Designing a minibinder against YbaK

The target is the bacterial Cys-tRNA(Pro)/Cys-tRNA(Cys) deacylase YbaK: MGAKALGVDEHEVIKTLVMEDERKAPLIILMHGDREVSTKNLARFLGVKTVHPCDPKIAEKYTGYKVGGTSPFGTKKTMPIYMEETIAALPRILINAGSRGLLAEMPPSELIRVLHPISVKVGVSP

The starting binder has 91 residues: MTRKEQLEEIFDRAFPSTMKQAKIYGFDYSEEEVKENLKEALELLLKLIEEGMLKEGENGKYSIWLEPDDGESPPEEYFKTKEELEEVINE

A model of the two together, with the target as the first chain:
């Protein structure tokens, strides 16, 4: 492993997850790559009964992105976007650009400025 | 690197990984669909650059990261100019 490989912290790689509540209302949650989403806490924050990951084929239909390449930018369906609050404190993030394995590097302030995500605290360690 | 070689490098890293995920989730993507998807993703990158969202490095280059298709290696950083990305898209 080269010195460059040690420079990427999975905490800075941001997952884009498509979720839906019990009424099939979709949403996006942005989470650190090394954290999981507490669906119980997310449902509580949203004031809904349950929240669960979308079926991958449904997620592709909503976003227009192929599996593994989901980006929060330019989705076909407009969905509310929630973001784990600790992401905003990172010096930079790596987030999918619409194809698996392809990541864009940006300051989190730019993601926030463009996408206007709602801040949440729902991340848990695996 | 020529435009064809740049596109092939990016595709070679993305295609096997995409197909592996597709198989796991029951998608039947063609090679052409995945190639078109990659071009659309590069167009998204250009739009993000044009909107000033990505940090410009030295000599007008932007940091683009490509994940290897081994599931274990961290992303590799590549530095591309806007013009180089445009060339890949318009092969």
């Amino acid at each position: 492993m080269g010195a460059k490989a040690l420079g990427v912290d999975e905490h800075e790689v941001i997952k884009t997850l498509v979720m839906e509540d019990e009424r099939k209302a979709p949403l996006i949650i942005l989470m650190h790559g090394d954290r999981e989403v507490s669906t119980k806490n997310l449902a509580r924050f949203l004031g809904v009964k349950t929240v669960h990951p979308c079926d991958p084929k449904i997620a592709e239909k909503y976003t227009g992105y192929k599996v593994g390449g989901t980006s929060p930018f330019g989705t076909k369906k407009t969905m509310p976007i929630y973001m784990e609050e600790t992401i905003a404190a990172l010096p930079r993030i790596l987030i999918n650009a619409g194809s698996r394995g392809l990541l864009a590097e940006m300051p989190p302030s730019e993601l926030i400025r463009v996408l206007h995500p709602i801040s949440v605290k729902v991340g848990v360690s695996p | 690197m020529t435009r064809k070689e740049q596109l092939e490098e990016i595709f070679d890293r993305a295609f096997p990984s995409t197909m592996k995920q597709a198989k796991i989730y029951g998608f039947d993507y063609s090679e052409e669909e995945v190639k078109e998807n990659l071009k659309e993703a590069l167009e998204l990158l250009l739009k993000l650059i044009e909107e000033g969202m990505l940090k410009e490095g030295e000599n007008g280059k932007y940091s683009i990261w490509l994940e290897p298709d081994d599931g274990e290696s961290p992303p590799e950083e590549y530095f591309k100019t806007k013009e180089e990305l445009e060339e890949v898209i318009n092969e």

The site spans a target strand, L102 to M106, the loop from A97 to G101, and neighbouring surfaces around F73 and V67. The binder meets it with two helices, a strand and their loops. Every structure and outcome here is computed rather than measured. Each step changes the template, our best design so far.

Step 1. Variant L45F has lower predicted affinity than the template. In the binder's second helix, L45 rests against target A97, L102 and A104. Phenylalanine reaches target F73 but gives up L102, and binder N37 loses its hydrogen bond to target G98. The ring may fit this hydrophobic patch less well.

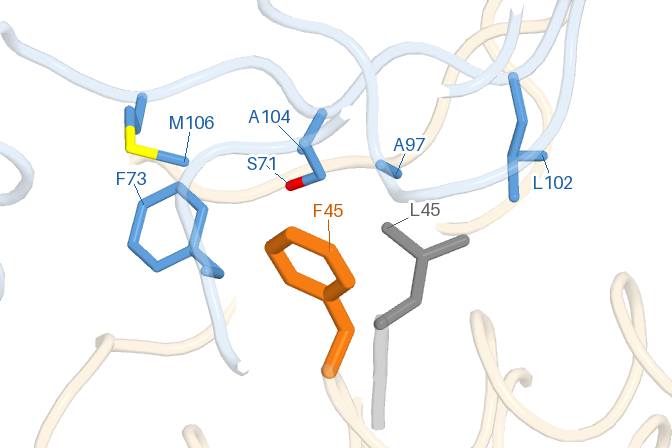
L45F near target F73, A97, L102 and A104, with the old side chain gray, the new one orange and target residues blue. Only one of the repeated predictions is pictured each time, with dashes for its possible hydrogen bonds; the discussion ignores those that don't recur across predictions.

Step 2. With S17G, the binder is predicted to fall far behind the template. S17, in the first helix, hydrogen-bonds to target R100. Glycine removes the hydroxyl and may loosen the helix; no reliable complex emerges.

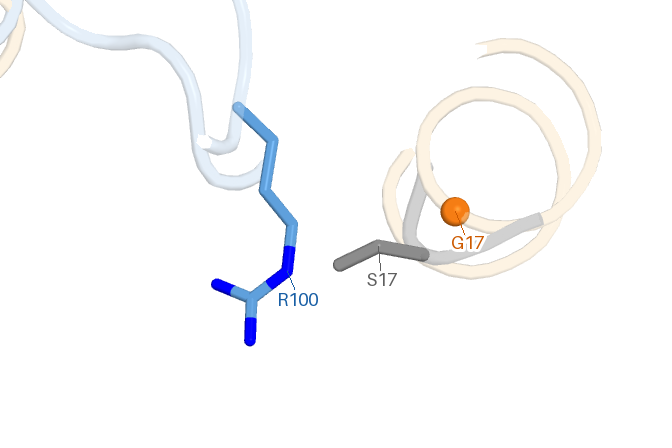
S17G laid onto the template's pose, beside target R100.

Step 3. Next comes W65L, and predicted binding worsens sharply. From the binder's strand, W65 covers target V8, L94, L103 and E105, hydrogen-bonds to E105, and pairs backbones with L103. Leucine is probably too small to span that surface, and its complex is uncertain.

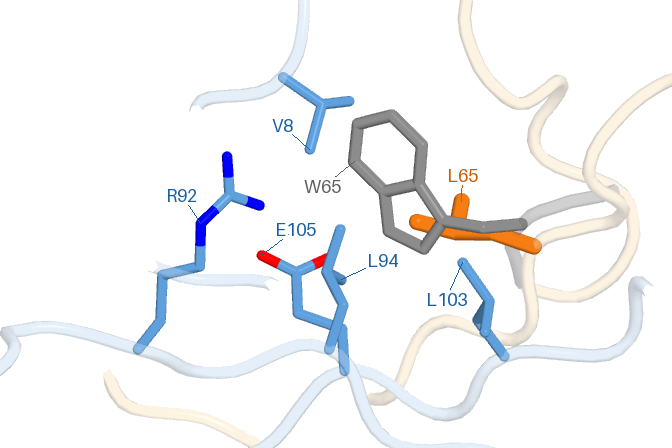
W65L among target V8, L94, L103 and E105.

Step 4. Carrying L54R, the binder is expected to be much weaker. Its loop residue L54 lies against target M106. Arginine brings charge to a nonpolar contact, which may explain why no convincing placement is found.

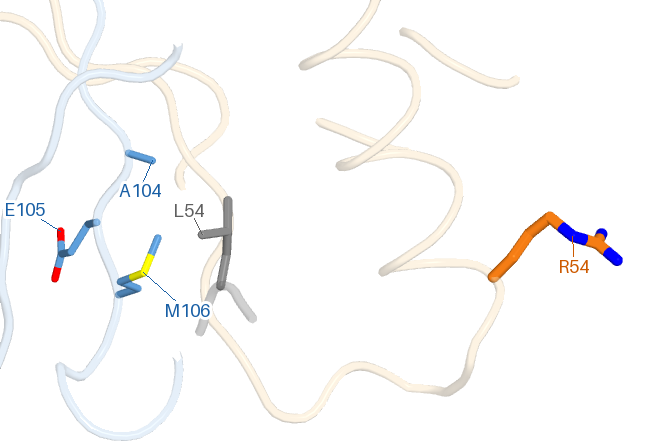
L54R overlaid on the template's pose, near target M106.

Step 5. For A41N+W65E, the prediction is a large loss. Binder A41 sits close against target G98 and S99, where asparagine may crowd the loop, while glutamate replaces W65's ring with a negative charge near target E105. The docking is unresolved, and either change could be responsible.

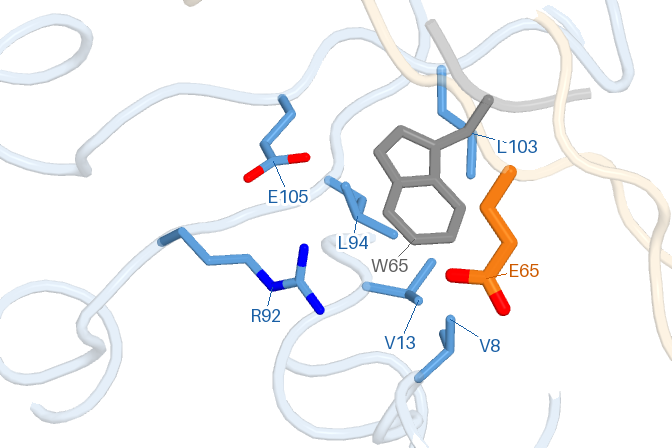
W65E in the template's pose, with target V8, L94, L103 and E105.

Step 6. E51D+L54V sends predicted binding far down. Binder E51 only grazes target R113, whereas L54 contacts target M106. Both side chains shorten, and no dependable pose results. Valine may fall short of M106, but the changes are not separated.

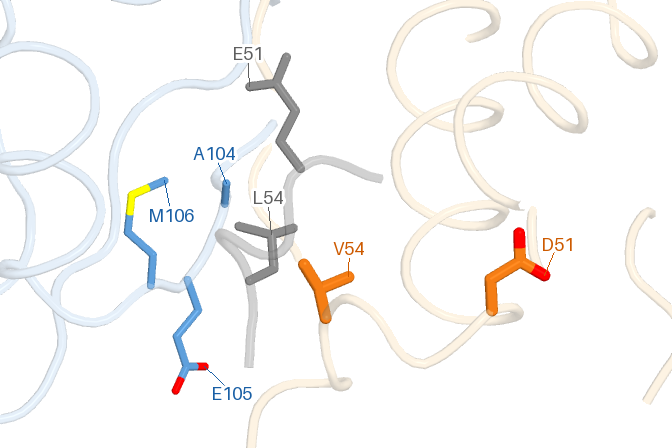
E51D+L54V placed on the template's pose, near target A104, E105 and M106.

Step 7. Variant P75S has far lower predicted affinity. This binder loop proline nestles against target V8 and L103. Serine is polar and more flexible, so it plausibly costs both packing and loop shape, although its own placement is uncertain.

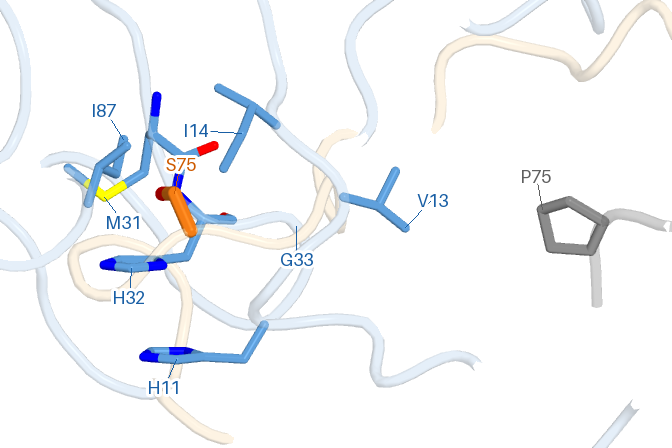
P75S superimposed on the template's pose, with target H11, V13 and I14 among the residues drawn.

Step 8. With L45M+P74K, the binder underperforms the template in the prediction. Methionine keeps L45's target partners, A97, L102 and A104. Binder P74 only brushes target A5 and V8, and lysine adds a hydrogen bond to the V8 backbone. These contacts do not explain the decline.

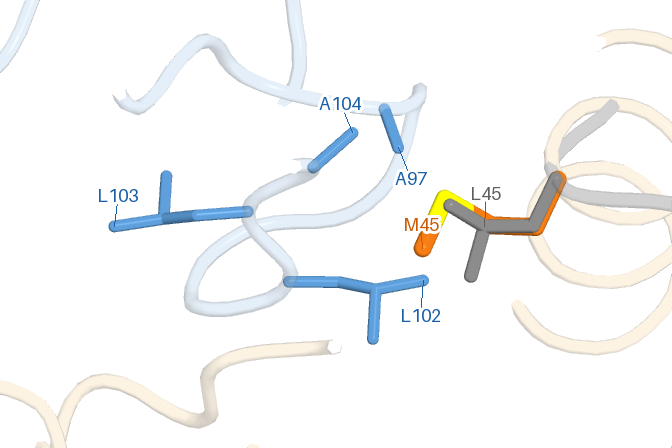
L45M beside target A97, L102 and A104.

Step 9. We turn to S17W+Y29A, and modelled binding worsens. Binder S17's hydrogen bond to target R100 disappears, as do the loop residue Y29's bonds to target E60 and the V67 backbone. Neither replacement keeps steady contact, and binder Q21 and Y25 lose their packing too. Yet the drop is smaller than with S17G, so the missing serine bond alone probably does not explain step 2.

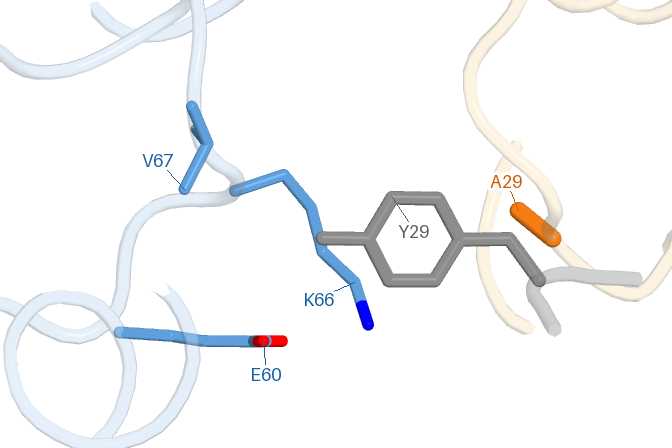
Y29A facing target E60, K66 and V67.

Step 10. Carrying L38F, the binder is predicted to bind about as well as the template. In the second helix, L38 lightly touches target S99 and L102. Phenylalanine settles against L102, so there seems to be room but little reward. We keep leucine.

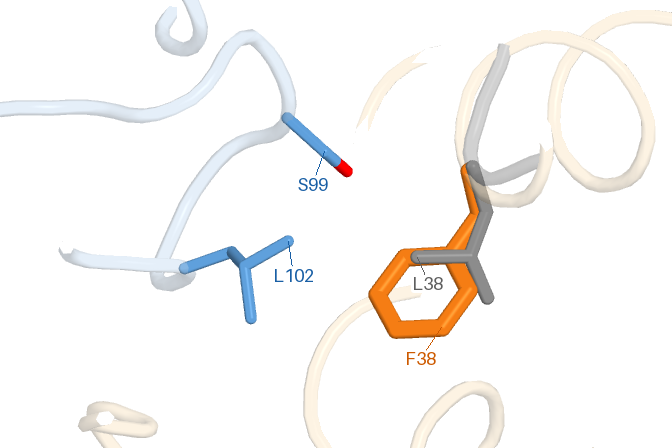
L38F next to target S99 and L102.

Step 11. For P74K alone, the computed result is a large loss, with no trustworthy pose. Since this binder proline scarcely meets the target, its value may lie in shaping the loop beside P75. Why the same change costs less alongside L45M is unclear.

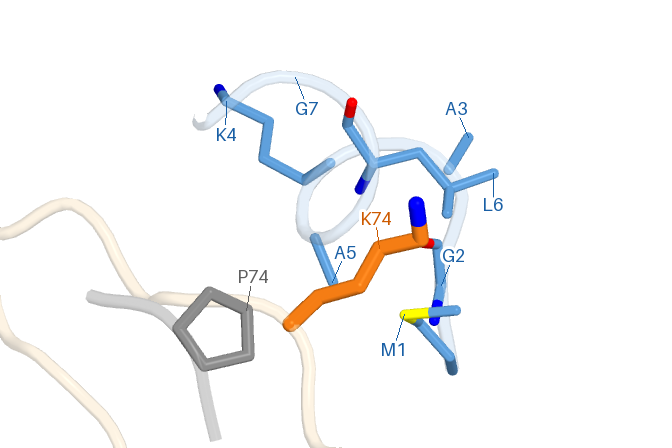
P74K laid onto the template's pose, near target residues M1 to G7.

Step 12. L48T+S63A takes predicted binding steeply down. Binder L48 leans on target F73, and S63, in the binder's strand, hydrogen-bonds to target E105. Threonine offers less hydrophobic surface and alanine has no hydroxyl. The complex is poorly defined, and we cannot apportion the loss.

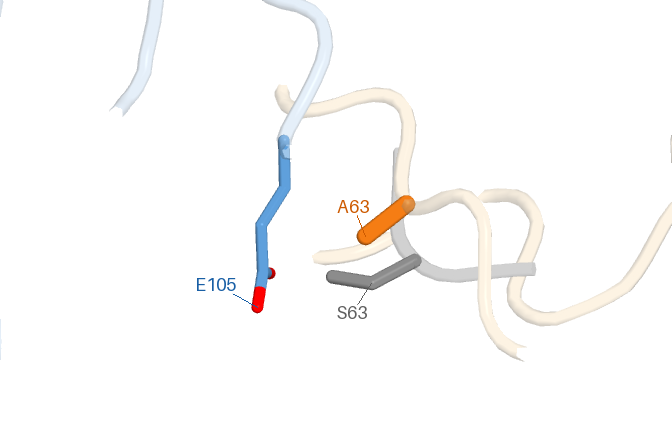
S63A beside target E105.

Step 13. Variant L66Y+E84D has much higher predicted affinity and becomes the template. On the binder's strand, L66 contacts target L102; tyrosine lies against G101 instead. Binder E67 stops packing against G101, while D69 gains a salt bridge to target R100. Position 84, in the third helix, makes no steady target contact with either residue. Tyrosine may help position D69, but neither change is tested alone.

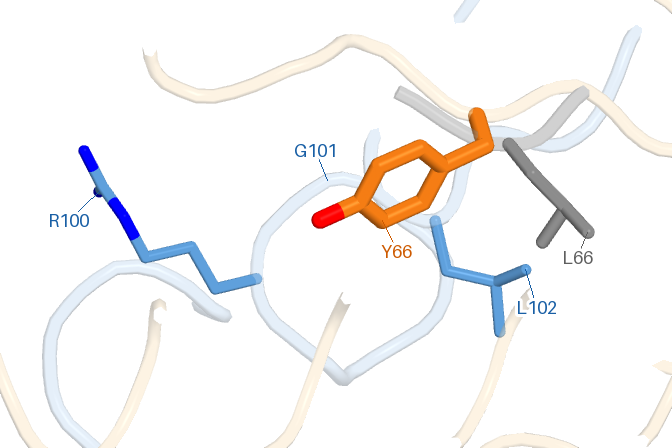
L66Y alongside target R100, G101 and L102.

Step 14. With Y25E added, the binder is predicted to outperform that template, and we carry the change forward. In the first helix, Y25 touches target P56 and V67; glutamate keeps only V67, and binder L44 loses contact with target F73. A negative charge might suit nearby target K57, but no salt bridge appears, so the contacts leave the gain unexplained.

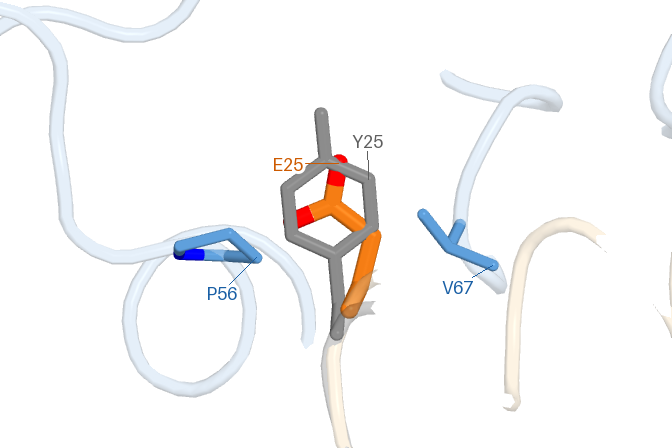
Y25E near target P56 and V67.

Step 15. Now comes W65Y, and predicted binding worsens greatly. Tyrosine preserves the backbone pairing with target L103 and the hydrogen bond to E105, but no longer packs against V8 or L103. As with leucine, the likely shortfall is the breadth of tryptophan's double ring.

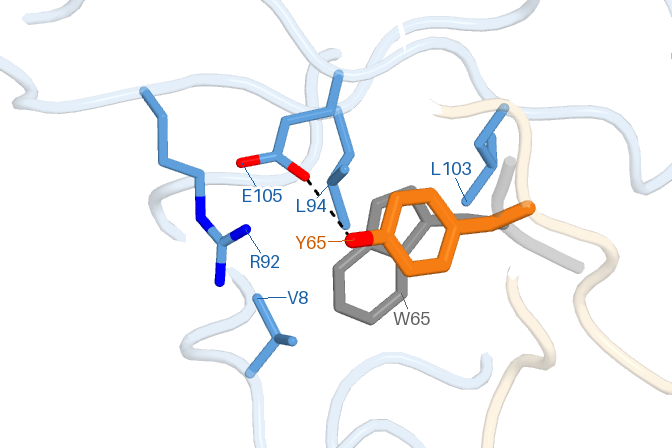
W65Y among target V8, L94, L103 and E105.

Step 16. Carrying L45F+K55I, the binder is expected to be far weaker than the template. Phenylalanine again trades target L102 for F73. Binder K55 hardly reaches target E105; with isoleucine, this loop position packs against target E110 and R113, and its backbone hydrogen-bonds to E110. Meanwhile binder L44 leaves target Y65 and A97. L45F is unfavourable in step 1, but K55I's share here is unknown.

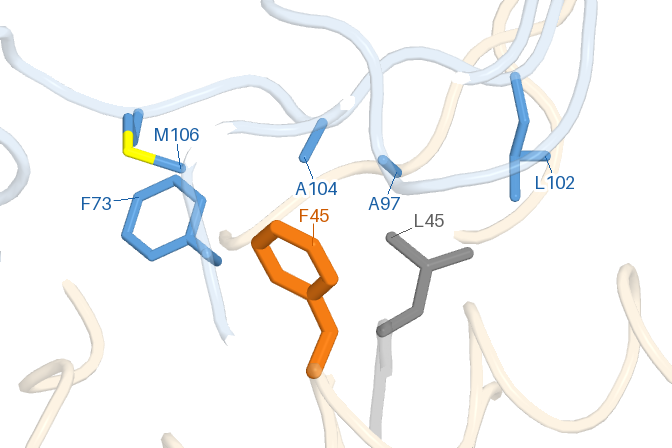
L45F with target F73, A97, L102 and A104.

The best design carries Y25E+L66Y+E84D and is predicted to bind far better than the start, with a confidently modelled interface: MTRKEQLEEIFDRAFPSTMKQAKIEGFDYSEEEVKENLKEALELLLKLIEEGMLKEGENGKYSIWYEPDDGESPPEEYFKTKEDLEEVINE

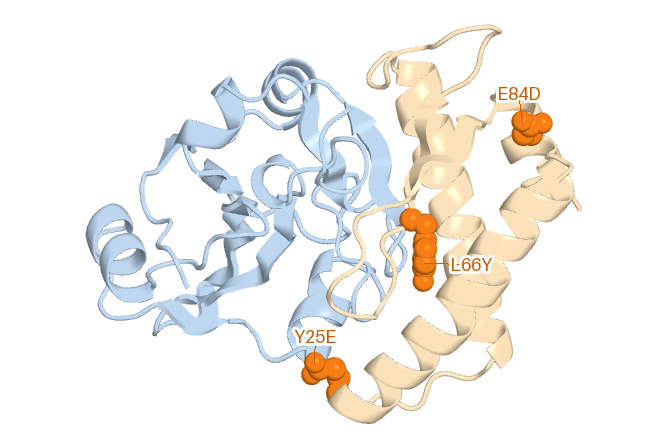
The final complex, with the target pale blue, the binder pale orange and the changed side chains as orange spheres.

So what does this target want? The predictions favor a binder strand paired with target G101 and L103, with tryptophan at 65 covering V8, L94 and L103. Around it, they favor leucine at binder 45 against target A97, L102 and A104, leucine at 54 against M106, and prolines at 74 and 75. Small A41 and hydrophobic L48 also look worth keeping, though each is changed only in a pair.

On the polar side, the favored design holds target R100 with binder S17, Q21 and D69, and target E60 with Y29. It has glutamate at binder 25, and tyrosine at 66 together with aspartate at 84.

The predictions argue against a smaller side chain at binder 65, an aromatic ring at 45, arginine at 54, glycine at 17, and replacing either loop proline. An added contact alone is no reason to expect tighter binding.